# An antibody Fv against a loop-rich site on ATP phosphoribosyltransferase

A surface of loops and helix that mixes charged side chains, exposed backbone groups and rings poses a chemical trade-off. A binder has to replace the water it strips from the polar groups while fitting closely around their nonpolar neighbours. The target here, ATP phosphoribosyltransferase from Pezizomycotina, presented such a surface to an antibody Fv.

Target sequence: MAERFKLYWTVPASHLVATKEAVFKTGAGVYDEGKYVQVAFQITGQGQFMPVAAAGANPHTGTVDELEQVLEYKVEIVCVGRDVTKAAVAALKSAHPYEVPAYEVYKLEDF

Starting Fv: VH: QVQLVQSGAEVKKPGSSVKVSCKASGGTFSNYGIHWVRQAPGQGLEWIGRIVFDDGITNYNQKFKGRATITADKSTSTAYMELSSLRSEDTAVYYCARRLVPKAIYFGYWGQGTLVTVSS VL: QIQLTQSPSSLSASVGDRVTITCSASSSVFQMYWYQQKPGKAPKAWIYYTDKLLSGVPSRFSGSGSGTDYTLTISSLQPEDFATYYCQQSLEFPWTFGGGTKVEIK

Co-folded model of the target and the binder:
Amino acid sequence: MAERFKLYWTVPASHLVATKEAVFKTGAGVYDEGKYVQVAFQITGQGQFMPVAAAGANPHTGTVDELEQVLEYKVEIVCVGRDVTKAAVAALKSAHPYEVPAYEVYKLEDF
Amino acid sequence: QVQLVQSGAEVKKPGSSVKVSCKASGGTFSNYGIHWVRQAPGQGLEWIGRIVFDDGITNYNQKFKGRATITADKSTSTAYMELSSLRSEDTAVYYCARRLVPKAIYFGYWGQGTLVTVSS
Amino acid sequence: QIQLTQSPSSLSASVGDRVTITCSASSSVFQMYWYQQKPGKAPKAWIYYTDKLLSGVPSRFSGSGSGTDYTLTISSLQPEDFATYYCQQSLEFPWTFGGGTKVEIK
């Protein structure tokens, strides 16, 4: 019985497709013995942050001491097996617009 | 202040190899990679590849895959680019570059450049 | 890979002129980035996210565009604007640059 993992990450719209495609090429997002491929769930969201002038923030975007909201997607894909999961994380990192992307991996239990 | 300091100019014969270094200082580099970009005399800019300090992931321009090797020493915050089987058209200034901030997808910091001259 | 074609490759204009540089991508990109490079120096980031100026860039510079077609405009050319300007895409590796536009002042 192969272990199952849930991989999810956040990404700006510009790289949504690129990161999904890179992750799918590793064998992630395959369902029902290959009957369904490119299986993912994604949601459109708003990230937010407030650059704090008293803490020395020098915002690249936004204005200090004002709440900023940015459009991002959260993508969720199930990976079957440790090897596929490791390859998926590596592929995500290579395709992601940030050099250290925000991602998480959860091990799924069988009930 | 972030600085990228490169090794000095080199003169090489065709068929040989060159290894250029890029030492990063003046900040934390764990959230970044080092990119390599070259510029032949009187020509434009050409991206060679990058390495991420955190996990060693590399990406290469396919034009250079098989000839370029990009490595990093995390303990010294130093990246290296080695180019093998040199030809005269590899004569260029080689720059290392880093993103301005982690979420920038463009270069805010550049090394001073390393001239590599390939001549017989 | 995505090719960027800049036009013109060079231009000569008088102080005070409006200058427009174009960058055309071989396929659609989300954003365009611009660098200024003076002789003997490394490039400097100049415009990011198509239309946003880096800190210290004079307000006479602007950027615009979408899809495949992008522009950099200098509303009133100054002597210090003599440089070569490069566009860059970062949608996918390899990151690519335009061939450059050399701006000379008469």

All structures and binding effects were computed rather than measured, with each outcome reflecting a structure prediction model's assessment of the interface. HC and LC denote the binder's heavy and light chains, each numbered sequentially. Every variant was built on, and compared with, the best design so far, called the incumbent.

In the starting model, target Glu99 formed salt bridges with HC Arg50 and HC Arg99, and hydrogen bonds with HC His35 and the backbone of HC Gly33. HC CDR2 met target Lys93 and Ser94, HC CDR3 covered target Pro97 and Tyr98, and the LC lay against target Ala13 to His15.

## The HC CDR1 and CDR2 face

HC p.Ser30Glu left predicted binding essentially unchanged. Serine and glutamate both only grazed target Val100, so the added charge found no partner. HC Tyr109 picked up a contact with target Asn58, but the starting design remained the incumbent.

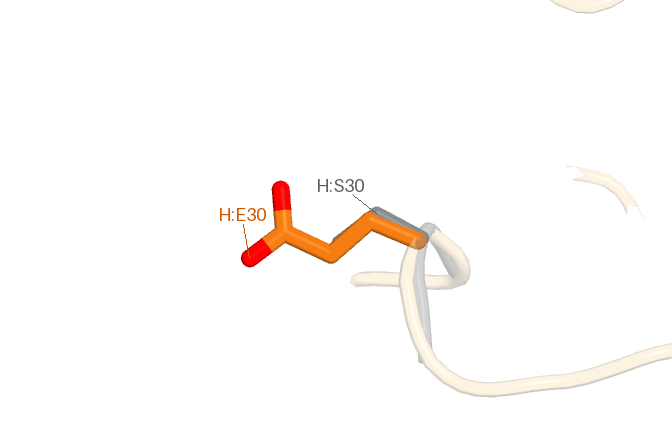
HC p.Ser30Glu is shown with the old binder laid onto the new pose, the old side chain gray and the new one orange; target residues, blue in close-ups, are too distant to appear here. Only one of the repeated predictions is pictured each time, with dashes for its possible hydrogen bonds; the text goes by what most predictions agree on, which may be fewer bonds.

With HC p.Asp55Glu + HC p.Tyr106His, predicted affinity stayed about level, and the pair was not kept. The longer acid at HC position 55 preserved the salt bridge to target Lys93 and also rested against that residue. HC Tyr106 had scarcely reached target His60, and histidine made no lasting contact. The charge pair apparently tolerated either length of acid.

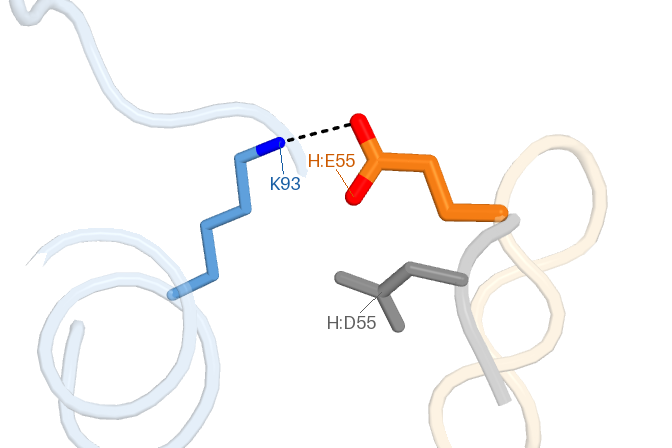
HC p.Asp55Glu is shown beside target Lys93.

HC p.Gly33Ala + HC p.Val52Ile underperformed in silico and was dropped. The backbone of HC Gly33 had hydrogen-bonded to target Glu99, with HC Val52 lying against the same residue. The variant could not be placed reliably, so its contacts were unknown. Each mutation added a carbon, which may have crowded the glutamate, but neither was tested alone.

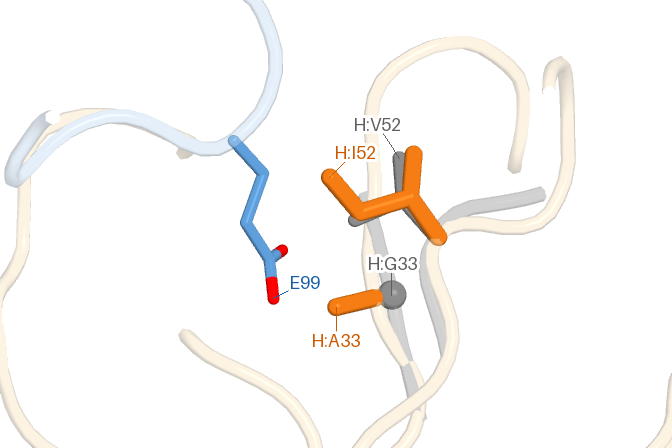
HC p.Gly33Ala + HC p.Val52Ile is shown laid onto the earlier design's pose, with target Glu99.

## HC CDR3 and its surrounding loops

HC p.Tyr32Phe + HC p.Ile105Gln improved predicted binding and became the incumbent. Either ring at HC position 32 made only glancing contact with target Glu99. HC Ile105 had leaned on target Pro97, whereas the glutamine amide hydrogen-bonded to that residue's backbone. HC Arg50 and HC Asn59 gained hydrogen bonds to the backbones of target Lys93 and Ser94, respectively, while HC Val52 lost its packing against target Glu99. A polar side chain may have suited the exposed backbone, although the gain could not be assigned to either mutation.

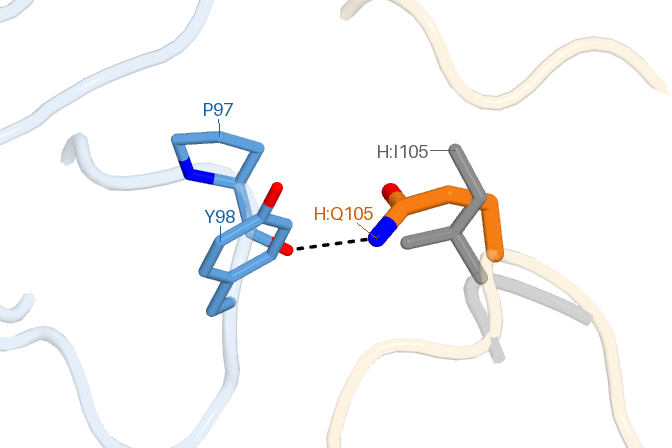
HC p.Ile105Gln is shown with target Pro97 and Tyr98, the old binder superimposed on the new pose.

LC p.Leu54Ser made little difference to predicted binding and was not carried forward. Neither side chain at this LC CDR2 position engaged the target consistently. The hydrogen bond from HC Arg50 to the backbone of target Lys93 disappeared without evident cost.

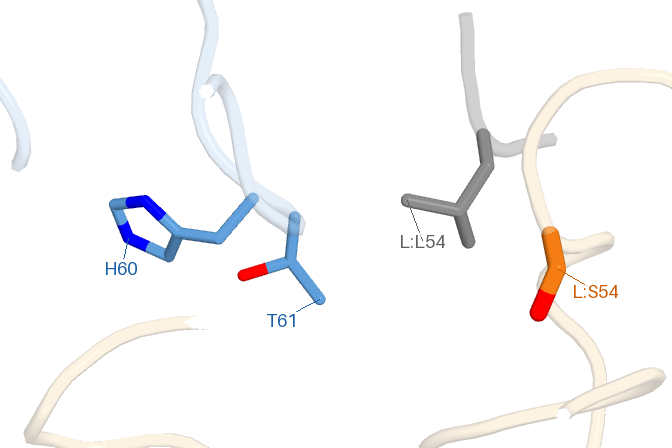
LC p.Leu54Ser is shown with target His60 and Thr61.

For HC p.Asn31Ile + HC p.Lys103Ile, predicted affinity fell sharply, and the incumbent stood. HC Asn31 had only brushed target Glu99 and Val100, while HC Lys103 had lain against target Tyr98. No dependable binding pose emerged for the variant. A short, branched isoleucine may have been unable to follow the ring as flexible lysine did, though the mutation at HC position 31 could also have contributed.

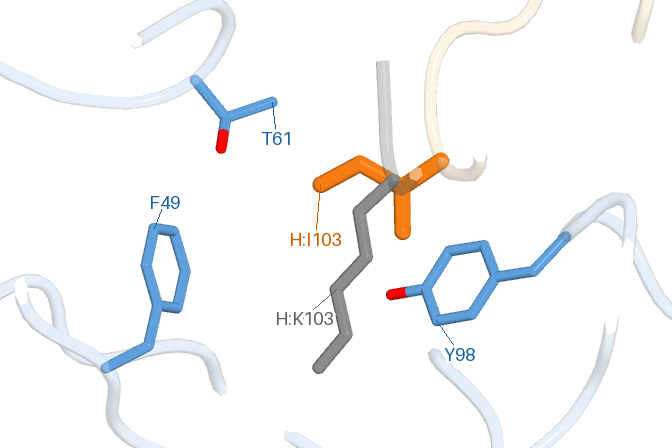
HC p.Lys103Ile is shown with target Phe49, Thr61 and Tyr98.

HC p.Leu100His + HC p.Lys103Tyr performed about as well as the incumbent in silico and was set aside. Where leucine had hardly met target His60, histidine hydrogen-bonded to the backbone and side chain of target Asn58. Tyrosine kept the contact with target Tyr98 and spread onto target Phe49 and His60. Lysine was therefore replaceable in this pairing, but the extra contacts brought no net advantage.

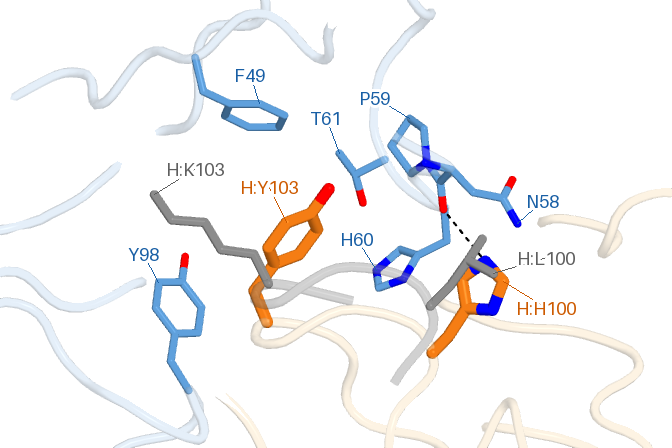
HC p.Leu100His + HC p.Lys103Tyr is shown among target Phe49, Asn58, His60 and Tyr98.

After HC p.Gln105Met, predicted binding was about the same, so glutamine stayed. Methionine exchanged the hydrogen bond to the backbone of target Pro97 for nonpolar packing on that residue. This single mutation suggested that the hydrogen bond was dispensable, and that a flexible chain without isoleucine's branch near the backbone might have mattered more than polarity.

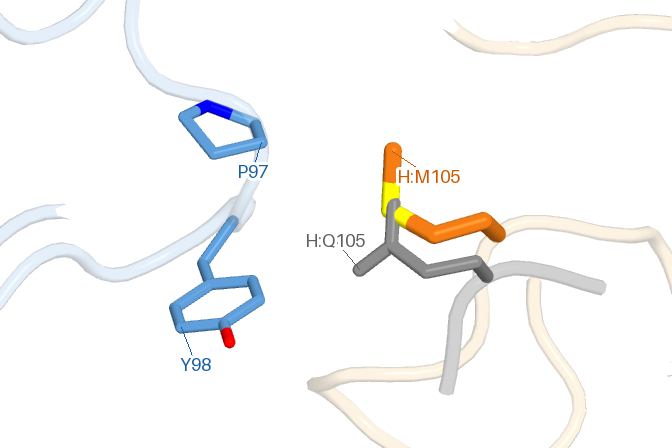
HC p.Gln105Met is shown next to target Pro97 and Tyr98.

HC p.Arg50Lys + HC p.Val101Ile had no clear effect on predicted affinity and was not retained. Lysine maintained the salt bridge to target Glu99 but lacked arginine's hydrogen bond to the backbone of target Lys93. Valine had rested on target Thr61, whereas isoleucine found no steady partner. HC Arg99 gained packing against target Tyr98, HC Ile57 lost its packing on target Lys93, and HC Asn59 and HC Gln105 lost their hydrogen bonds to the target backbone. Keeping a positive charge beside the glutamate may have been sufficient.

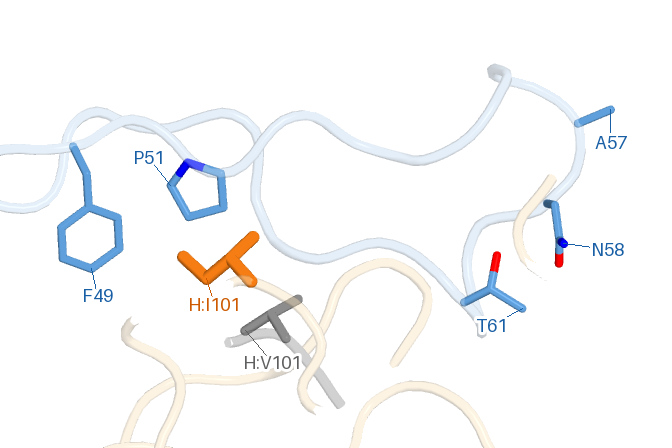
HC p.Val101Ile is shown with target Phe49, Pro51, Ala57, Asn58 and Thr61.

Predicted binding was largely unchanged by HC p.Asn31Tyr + HC p.Val101Asn, and neither mutation was kept. Tyrosine turned a marginal contact into packing against target Val100, while asparagine gave up valine's contact with target Thr61. The hydrogen bonds from HC Asn59 and HC Gln105 to the target backbone were again absent. Gains and losses may have cancelled, or these contacts may all have counted for little.

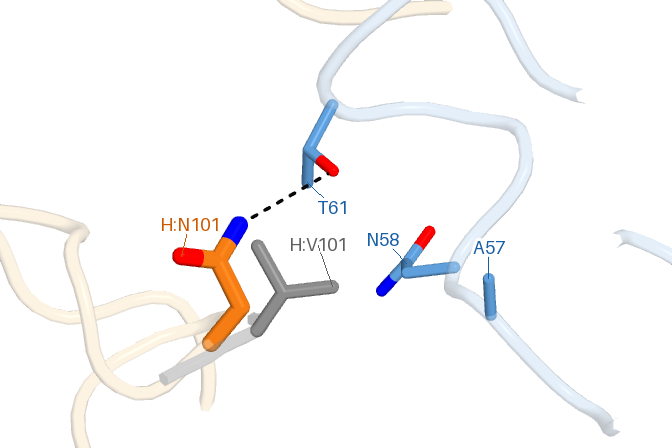
HC p.Val101Asn is shown with target Ala57, Asn58 and Thr61.

HC p.Pro102Arg was roughly neutral in silico, leaving the incumbent in place. Proline had just reached target Glu99, and arginine only skimmed target Tyr98, Val100 and Ala102, forming no salt bridge with its new charge. HC Asn59 and HC Gln105 once more shed their hydrogen bonds to the target backbone without a clear penalty.

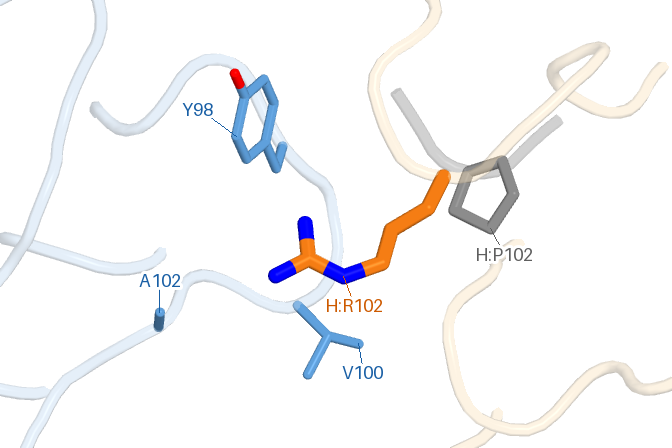
HC p.Pro102Arg is shown near target Tyr98, Val100 and Ala102.

## From the target helix to target Pro97

With HC p.Ile57Thr, the modelled interface improved, and this variant became the incumbent. Isoleucine had covered target Ala90, Lys93 and Ser94, whereas threonine made only faint contact with target Lys93. Elsewhere, HC Arg99 settled against target Tyr98 and LC Leu91 against target His15, while HC Asn59 and HC Gln105 lost their hydrogen bonds to the target backbone. The gain belonged to this mutation alone. A smaller, more polar residue plausibly suited the polar helix surface and let the rest of the Fv seat better.

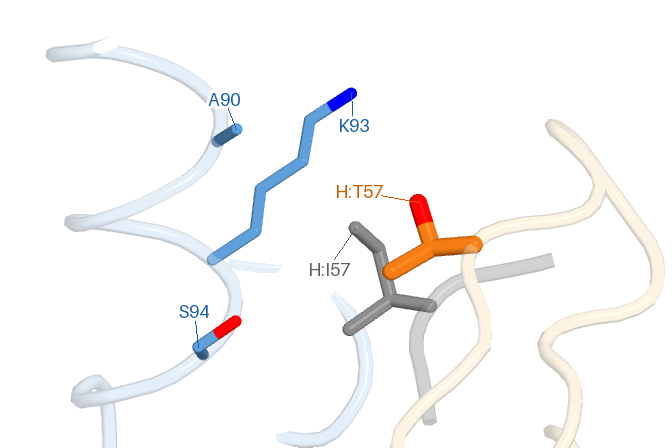
HC p.Ile57Thr is shown with target Ala90, Lys93 and Ser94.

Predicted affinity rose with HC p.Asp54Val + HC p.Gln105Glu, and both mutations were carried forward. Aspartate had made no stable contact, and valine only grazed target Val100. Glutamate lay against target Pro97, as glutamine had in the incumbent. HC Val52 regained its packing on target Glu99, and HC Arg99 lost its packing on target Tyr98. Removing an acid from a loop facing target Glu99 may have eased repulsion, but the contacts did not clearly explain the gain or separate the mutations.

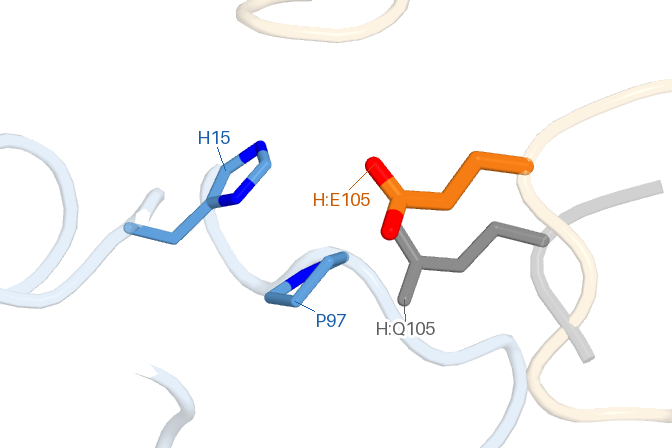
HC p.Gln105Glu is shown with target His15 and Pro97.

## The CDR3 loops of HC and LC

HC p.Lys103Leu + LC p.Leu91Phe was predicted to impair binding severely and was rejected. Leucine at HC position 103 still met target Tyr98 and added target Phe49. LC Phe91 kept both the packing and the backbone hydrogen bond that leucine had made with target His15. The pose shifted, however: HC Leu100 came against target Thr61 and LC Leu54 against target His60, while HC Asn59 lost its packing on target Ser94 and HC Val101 on target His60. The local contacts did not account for the loss, and either substitution may have forced a less favorable seating.

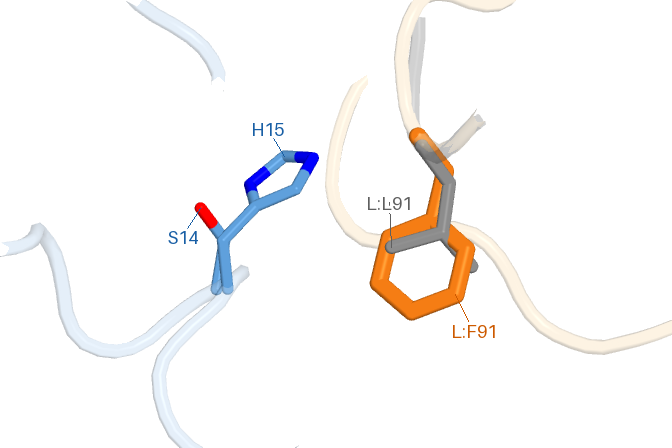
LC p.Leu91Phe is shown with target Ser14 and His15, the old binder laid onto the new pose.

With HC p.Arg99Gly + HC p.Glu105Gln, the modelled interface deteriorated greatly, and the incumbent was retained. HC Arg99 had lain along target Glu99, formed a salt bridge with it and hydrogen-bonded to the backbone of target Pro97, on which HC Glu105 had rested. The variant yielded no trustworthy pose. Since glutamine had been compatible with earlier incumbents, removal of the arginine side chain was the likelier cause, although it was not isolated.

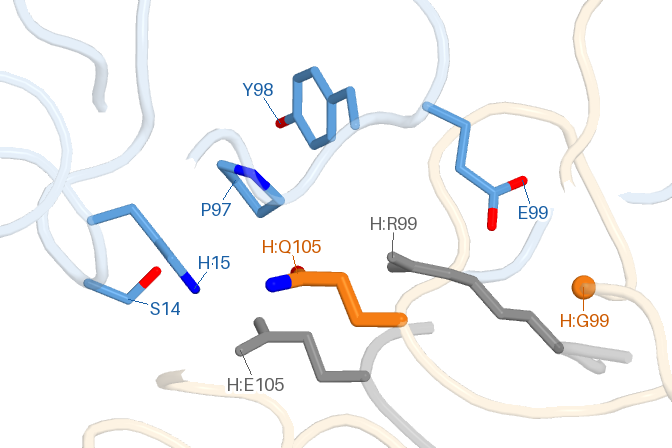
HC p.Arg99Gly + HC p.Glu105Gln is shown with target Ser14, His15, Pro97, Tyr98 and Glu99.

## The whole interface

The best design overall carried HC p.Tyr32Phe + HC p.Asp54Val + HC p.Ile57Thr + HC p.Ile105Glu. It far outperformed the starting Fv in silico, and its interface was predicted with moderate confidence.

Final Fv: VH: QVQLVQSGAEVKKPGSSVKVSCKASGGTFSNFGIHWVRQAPGQGLEWIGRIVFVDGTTNYNQKFKGRATITADKSTSTAYMELSSLRSEDTAVYYCARRLVPKAEYFGYWGQGTLVTVSS VL: QIQLTQSPSSLSASVGDRVTITCSASSSVFQMYWYQQKPGKAPKAWIYYTDKLLSGVPSRFSGSGSGTDYTLTISSLQPEDFATYYCQQSLEFPWTFGGGTKVEIK

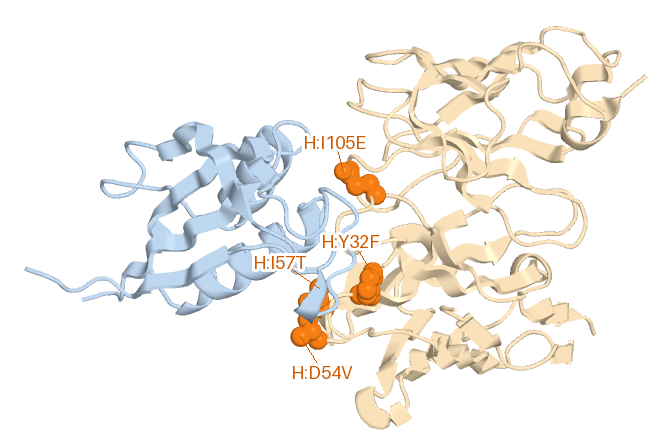
The whole final complex is shown with the target pale blue, the binder pale orange and the side chains that differ from the start as orange spheres.

The predictions favored a snug, positively charged pocket for target Glu99, built from HC Arg99, arginine or lysine at HC position 50, and HC Gly33, His35 and Val52. Either acid at HC position 55 served to pair with target Lys93, and the backbones of LC Ser90 and Leu91 held target His15.

Around that core, small, polar threonine was preferred to isoleucine at HC position 57. Target Pro97 accepted glutamine, methionine or glutamate at HC position 105, all long and flexible, and target Tyr98 accepted lysine or tyrosine at HC position 103. HC Phe32, Val54 and Glu105 were favored only as members of pairs.

The predictions argued against removing HC Arg99, enlarging HC positions 33 and 52 together, placing a branched aliphatic residue at HC position 103, or introducing HC Ile31 or LC Phe91, although each warning came from a double mutation. Extra contacts at the rim were not enough to raise predicted affinity.